Reshaping a minibinder against Streptomyces chorismate mutase

An arginine projected from a helix of the target, Streptomyces chorismate mutase, offering a binder both a positive charge and a long side chain to lie against. Around it were leucines, a scattering of charged residues and a proline-rich loop.

The target had this sequence: MSAALDVAAPVTQAPQPVPASAGEQEVRARLAELDGQIITMVLRRAELARYDQSSRRLSGLPASELAWENAVLGRYADALGRQGADIGRALLTLSRLPPPYPSAGRGPSRAE

The starting design was a helical minibinder of 94 residues: SEIEEEIKMIKKDIKELKDYVKAIDKALVQLERNKAAVEKAEDKDSKEGKKAIEKIEMLIEANKKMKEEAKDMIKMLEELLAEKKAEKAALEAA

Predicted starting complex, target first:
Amino acid sequence: MSAALDVAAPVTQAPQPVPASAGEQEVRARLAELDGQIITMVLRRAELARYDQSSRRLSGLPASELAWENAVLGRYADALGRQGADIGRALLTLSRLPPPYPSAGRGPSRAE
Amino acid sequence: SEIEEEIKMIKKDIKELKDYVKAIDKALVQLERNKAAVEKAEDKDSKEGKKAIEKIEMLIEANKKMKEEAKDMIKMLEELLAEKKAEKAALEAA
Repeated sequence: MSAALDVAAPVTQAPQPVPASAGEQEVRARLAELDGQIITMVLRRAELARYDQSSRRLSGLPASELAWENAVLGRYADALGRQGADIGRALLTLSRLPPPYPSAGRGPSRAE
Repeated sequence: SEIEEEIKMIKKDIKELKDYVKAIDKALVQLERNKAAVEKAEDKDSKEGKKAIEKIEMLIEANKKMKEEAKDMIKMLEELLAEKKAEKAALEAA
């Protein structure tokens, strides 16, 4: 029944953030849920975009088609403005088909 | 051989990216022309004219960034190509 009388609480705990108000915490939890949904849609788009690029290469076409990509940028800009163009560009970059040859044995150098 | 196929594929990818950069340069020329045309129109200061100019500027900016990204990829692939050519030369010297 002797409680640990160690008044020196663990010194190495991570600093606790200042608690937000209850309303602020609720909004932030909802934003985190929305971010999860957005990430899921981004990953789905990337998968489909890479599939399209692979199919194009198998058909002897370049993986990327600039005219189509500029139409995507325009669509995002029309819907969301300047930040939309940035989002659209990031989606195109993220979903670009990686080189078909592996970087096996050619990965980043290990720091010594 | 497998190393020769890797070299061939890297060369094809570099060529494809260089062609993509050329397409971006052509698109940038056309976008600047489109912007200049809107700026000379009698309705350039209307809501529609200002919105058109803003959209064209957003597309110009995005295409410039895409060009920079493509050039970075070309540089990375050119380094990989040099490594693969050296690897092939080492194998052939054995």

All structures and outcomes here were computed rather than measured, with effects on binding inferred from how the modelled interfaces scored.

That arginine was Arg89, and the binder's second helix ran across it and the target's Leu73. The first helix followed the target from Arg57 past Pro62 to Leu66. Each variant was made from the best design so far, the reference, and compared with it.

The first variant combined I10L and E16L in the first helix. Ile10 had rested on the target's Tyr101, while Glu16 had formed a salt bridge with its Arg57 and touched Pro62. The variant underperformed in silico and was set aside. Leu16 lay against Arg57 and Pro62 but could not pair charges, Leu10 only grazed Tyr101, and the binder's Asp13 and Leu77 lost their contacts with that tyrosine. Either substitution could have been responsible.

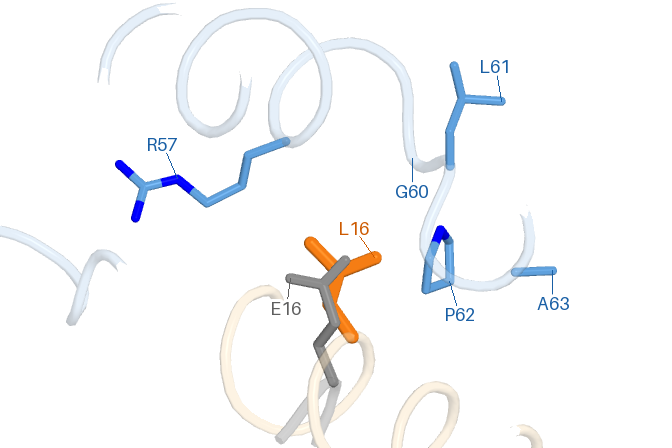
E16L is shown with target Arg57 and Pro62, with the old side chain gray, the new one orange and target residues blue. Each close-up shows one of several predicted models, with close polar atoms joined by dashes; the discussion ignores those that don't recur across predictions.

In the second helix, K65F replaced a lysine that had formed a salt bridge with the target's Asp86 while lying against the like-charged Arg89. This substitution was expected to enhance affinity, and the variant became the reference. Phe65 gave up the salt bridge but stayed on Arg89. It probably relieved repulsion and offered the arginine a flat aromatic face, a common partner for a guanidinium group.

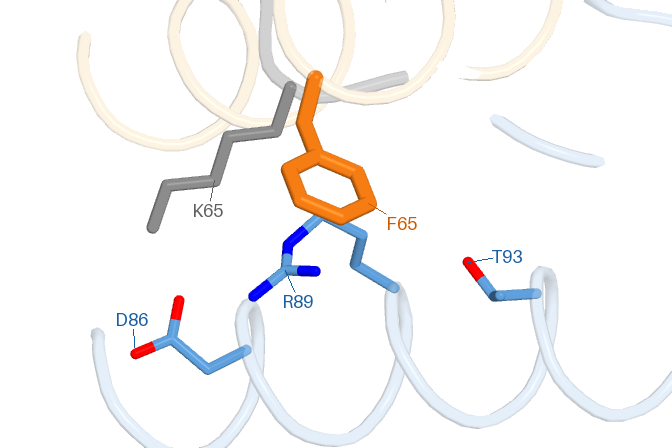
K65F is shown with target Asp86, Arg89 and Thr93.

Farther along that helix, K84F changed a lysine with no persistent target contact in the reference. The variant was about level by the score and was not kept. The phenylalanine found no steady partner either, which presumably left little to gain or lose.

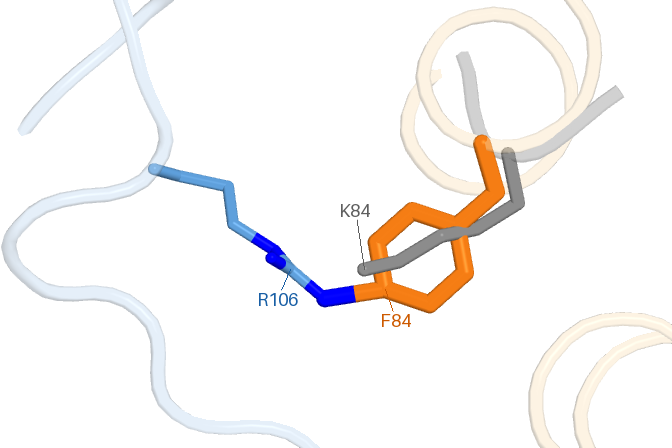
K84F is shown with target Arg106.

The next variant carried E16D, Y20K, E54D and K84F. Glu16 had touched the target's Pro62. Tyr20 had lain against the target's Ser64, Leu66 and Glu69, with hydrogen bonds to that glutamate and Arg96. Glu54 and Lys84 had lacked steady partners. The combination outperformed the reference in silico, and all four substitutions were carried forward.

Lys20 now hydrogen-bonded to Ser64 and formed a salt bridge with the target's Glu69, despite the nearby charge of Arg96. Asp16 stayed on Pro62, Asp54 brushed the target's Arg82, and Phe84 met its Pro102. The new charge pair was a plausible contributor, but no single substitution could be credited.

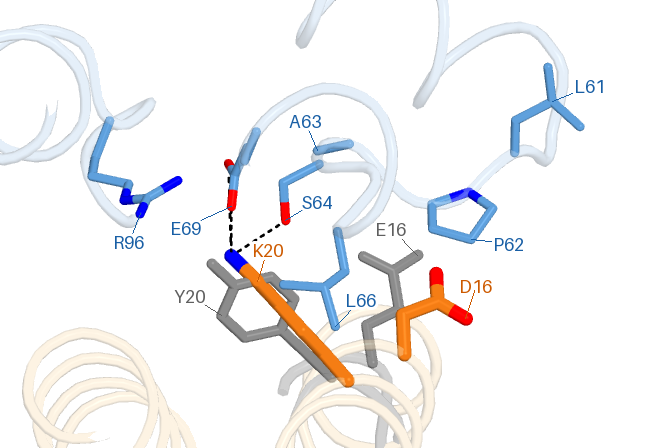
Y20K and E16D are shown with target Pro62, Ser64, Leu66, Glu69 and Arg96.

A62E and F65S then changed two binder residues that had both leaned on Arg89, with Ala62 also touching the target's Leu73. The result was far inferior by the score. Glu62 made a salt bridge with Arg89 and a hydrogen bond to the backbone of the target's Asp86, but sat near that aspartate's negative charge. Ser65 still touched Arg89. Repulsion, loss of the ring, or both may have outweighed the added bonds.

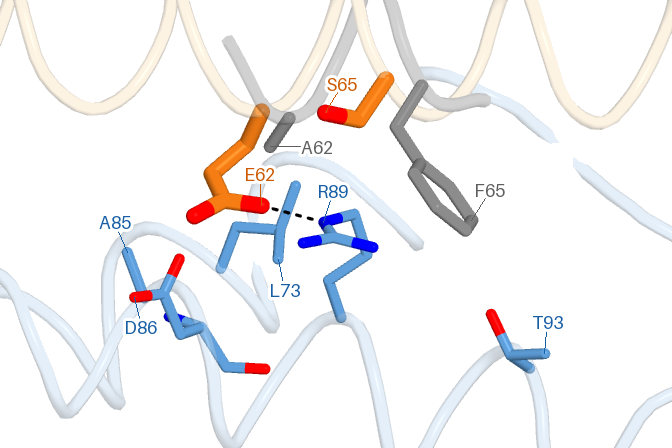
A62E and F65S are shown with target Leu73, Ala85, Asp86 and Arg89.

F65N changed only the phenylalanine resting on Arg89. It was expected to reduce affinity greatly. Asn65 still reached the arginine, so contact alone was evidently insufficient, and a small polar amide probably could not replace the ring's broad surface.

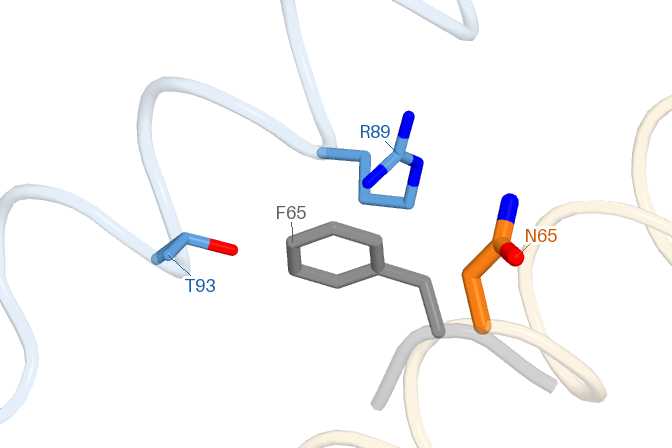
F65N is shown with target Arg89 and Thr93.

I24G and E69K came together. Ile24 had sat against the target's Leu66, and the binder's Glu69 had made a hydrogen bond to the target's Thr93 and a salt bridge with its Arg96. The variant underperformed severely in silico. It could not be placed reliably on the target, so its contacts were unknown. Glycine removes a hydrophobic side chain and tends to weaken a helix, while lysine would face a like charge, and either might have done the damage.

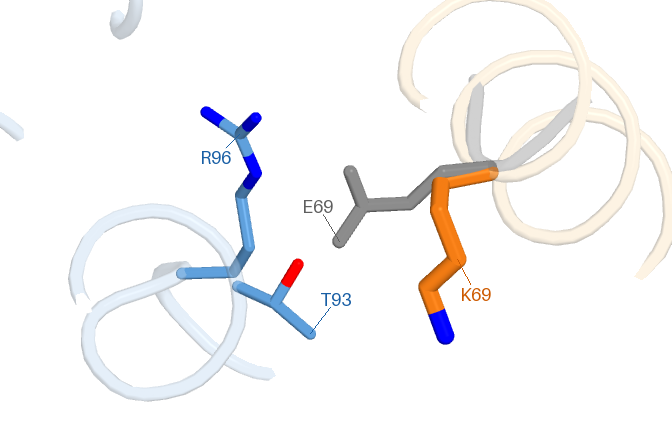
E69K is shown near target Thr93 and Arg96, with the variant laid onto the earlier design's pose.

D19N neutralized a first-helix aspartate that had no lasting contact with the target. Predicted affinity was essentially unchanged, and the reference stood. Asn19 also stayed clear of the target, suggesting that this charge mattered little.

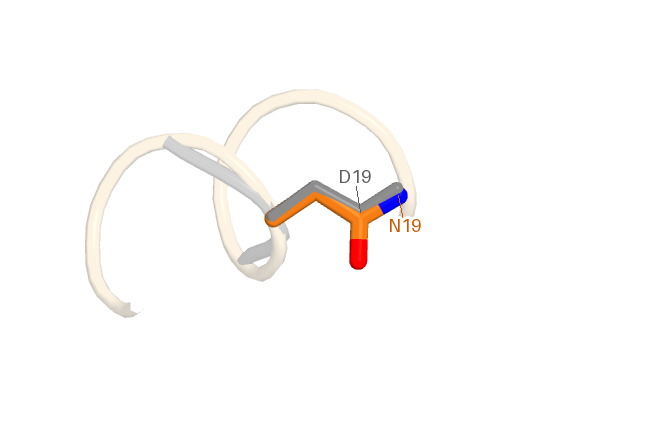
D19N is shown, with no target residue close enough to be drawn.

M58Q altered a second-helix methionine that had nestled against the target's Gly81, Arg82 and Ala85, where a loop entered a helix. Superior by the score, this variant became the reference. Gln58 remained against Arg82 and Ala85 and added hydrogen bonds to the backbone of Gly81, Gly84 and Ala85. Glutamine has roughly methionine's reach, and its amide probably satisfied backbone groups exposed at this turn.

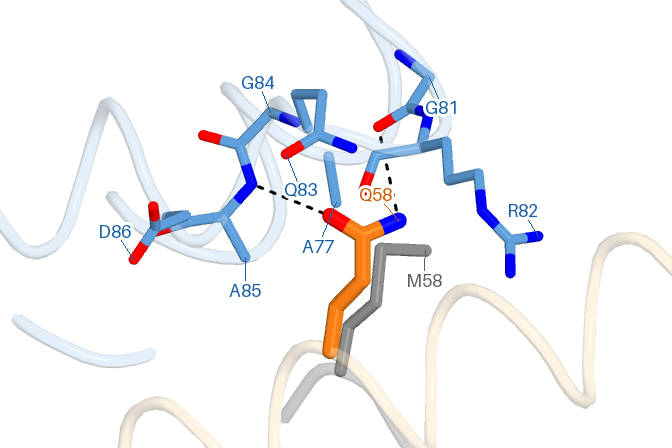
M58Q is shown with target Gly81, Arg82, Gly84 and Ala85.

Another variant paired E69L with E79Q. The binder's Glu69 had engaged Thr93 and Arg96, whereas its Glu79 had no regular partner. A large reduction in affinity was predicted. No dependable arrangement of the complex emerged. Leucine can make neither of Glu69's polar interactions, which made it the likelier cause, although it was not tested alone.

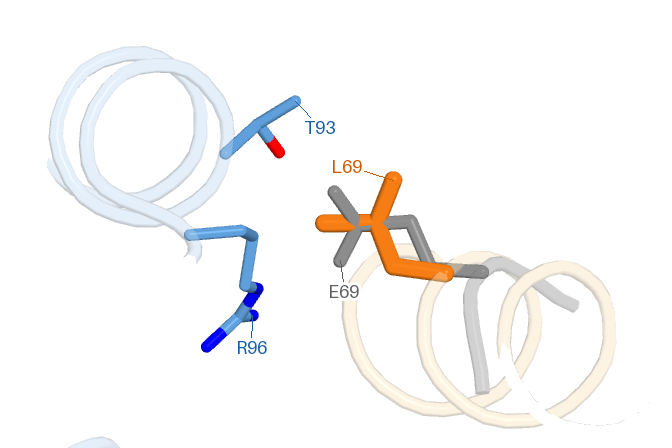
E69L is shown near target Thr93 and Arg96, with the variant superimposed on the earlier design's pose.

F65W and E79Y changed the ring lying on Arg89 and the same unengaged glutamate. This pair was inferior by the score. Trp65 still lay on Arg89 and Tyr79 found no steady partner, so the contacts did not explain the decline. The larger ring may have fitted less well.

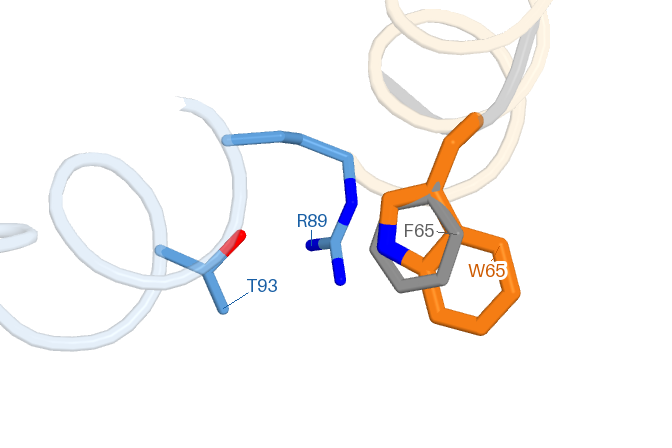
F65W is shown with target Arg89 and Thr93.

D16S, D54E, F65M and E87D were then combined. In the reference, Asp16 had touched the target's Pro62, Asp54 had paired with its Arg82, Phe65 had covered Arg89, and Glu87 had hydrogen-bonded to its Ser103. In silico, the variant underperformed by a wide margin. Glu54 kept the salt bridge and Met65 stayed on Arg89, but Ser16 scarcely reached Pro62, and Asp87 lost the hydrogen bond and only skimmed the target's Gly105. Loss of the ring fitted the earlier pattern, though its share could not be separated.

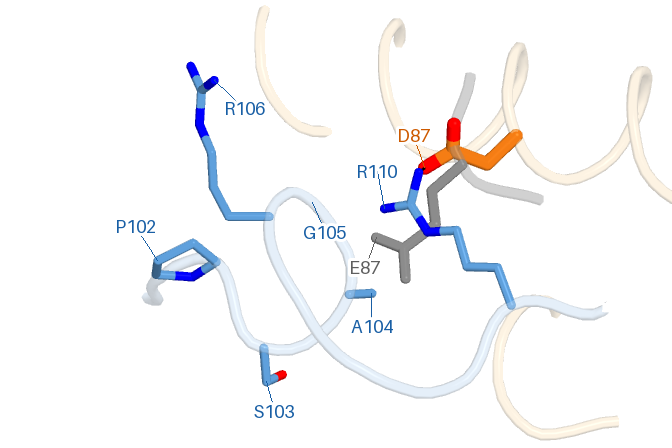
E87D is shown with target Pro102, Ser103, Gly105 and Arg106.

E69D shortened the binder glutamate that had spanned Thr93 and Arg96, while preserving its charge. The variant was far inferior by the score. Asp69 retained the salt bridge with Arg96 but lost both the hydrogen bond and the packing with Thr93. This suggested that the position needed glutamate's reach, and that negative charge alone was not enough.

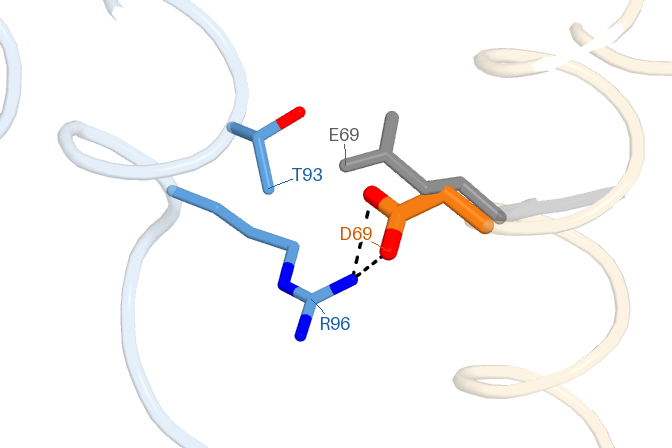
E69D is shown with target Thr93 and Arg96.

L31F and M73R changed one residue in each of the first two helices. Leu31 had made no steady contact, and Met73 had rested on the target's Pro99. Together they were expected to enhance affinity, and both entered the reference. Arg73 hydrogen-bonded to the backbone of the target's Leu97, Phe31 lightly touched its Asn70, and the binder's Met76 now met Pro99. The backbone bond may have helped, but neither substitution was isolated.

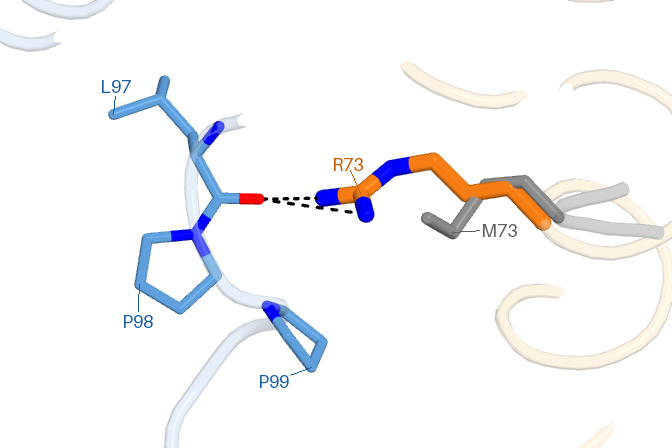
M73R is shown with target Leu97, Pro98 and Pro99.

E83V replaced a glutamate late in the second helix that had no consistent partner in the reference. The two designs performed alike in silico, so the glutamate stayed. Val83 grazed the target's Pro102 while the binder's Leu80 lost contact with Pro100, small shifts that may have offset each other.

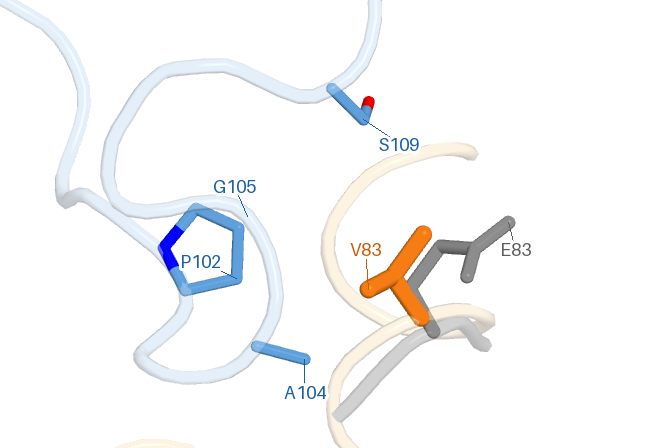
E83V is shown with target Pro102, Ala104, Gly105 and Ser109.

F65Y added a hydroxyl to the binder's ring on Arg89. The variant was comparable by the score, and phenylalanine was retained. Tyr65 lay against the same arginine, suggesting that the shared six-membered ring was the useful feature.

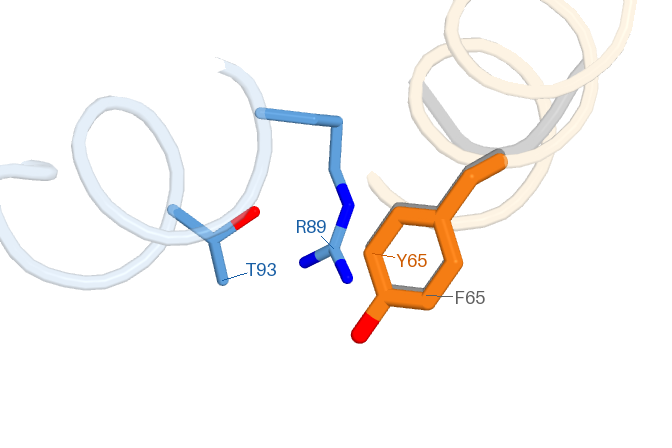
F65Y is shown with target Arg89 and Thr93.

The best design overall carried E16D, Y20K, L31F, E54D, M58Q, K65F, M73R and K84F. It was far superior to the start by the score, and its interface was predicted with confidence.

Its sequence was: SEIEEEIKMIKKDIKDLKDKVKAIDKALVQFERNKAAVEKAEDKDSKEGKKAIDKIEQLIEANKFMKEEAKDRIKMLEELLAEFKAEKAALEAA

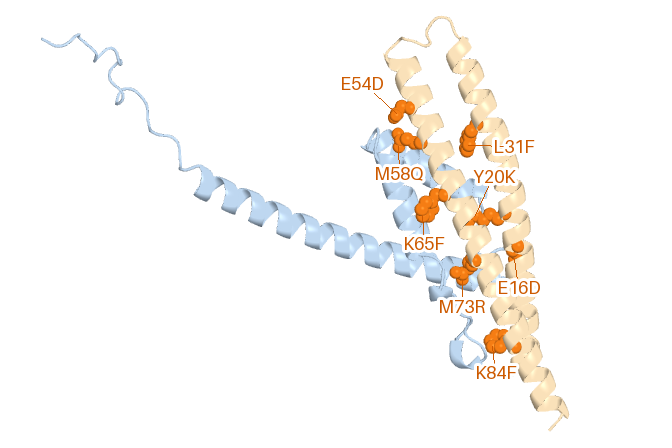
The whole final complex is shown, with the target pale blue, the binder pale orange and the side chains that differ from the start as orange spheres.

The predictions favored a second helix with phenylalanine or tyrosine at position 65 against the target's Arg89, glutamate at 69 reaching its Thr93 and Arg96, and glutamine at 58 bonding to the backbone around its Gly84. The binder's Leu59, Ala62 and Met66 covered the target's Leu73, and its Met76, Leu77 and Leu80 lined the proline-rich loop. In the first helix, Asp13 paired with the target's Arg57 and Ile24 met its Leu66. Lysine at binder position 20 and arginine at 73 were favored too, though only as parts of combinations.

The predictions most clearly disfavored asparagine at binder position 65 and aspartate at 69. Combinations that put serine, methionine or tryptophan at 65, lysine or leucine at 69, or an uncharged residue at 16 also fared poorly. Above all, the modelled site favored a six-membered aromatic ring on its arginine and polar side chains long enough to reach their partners.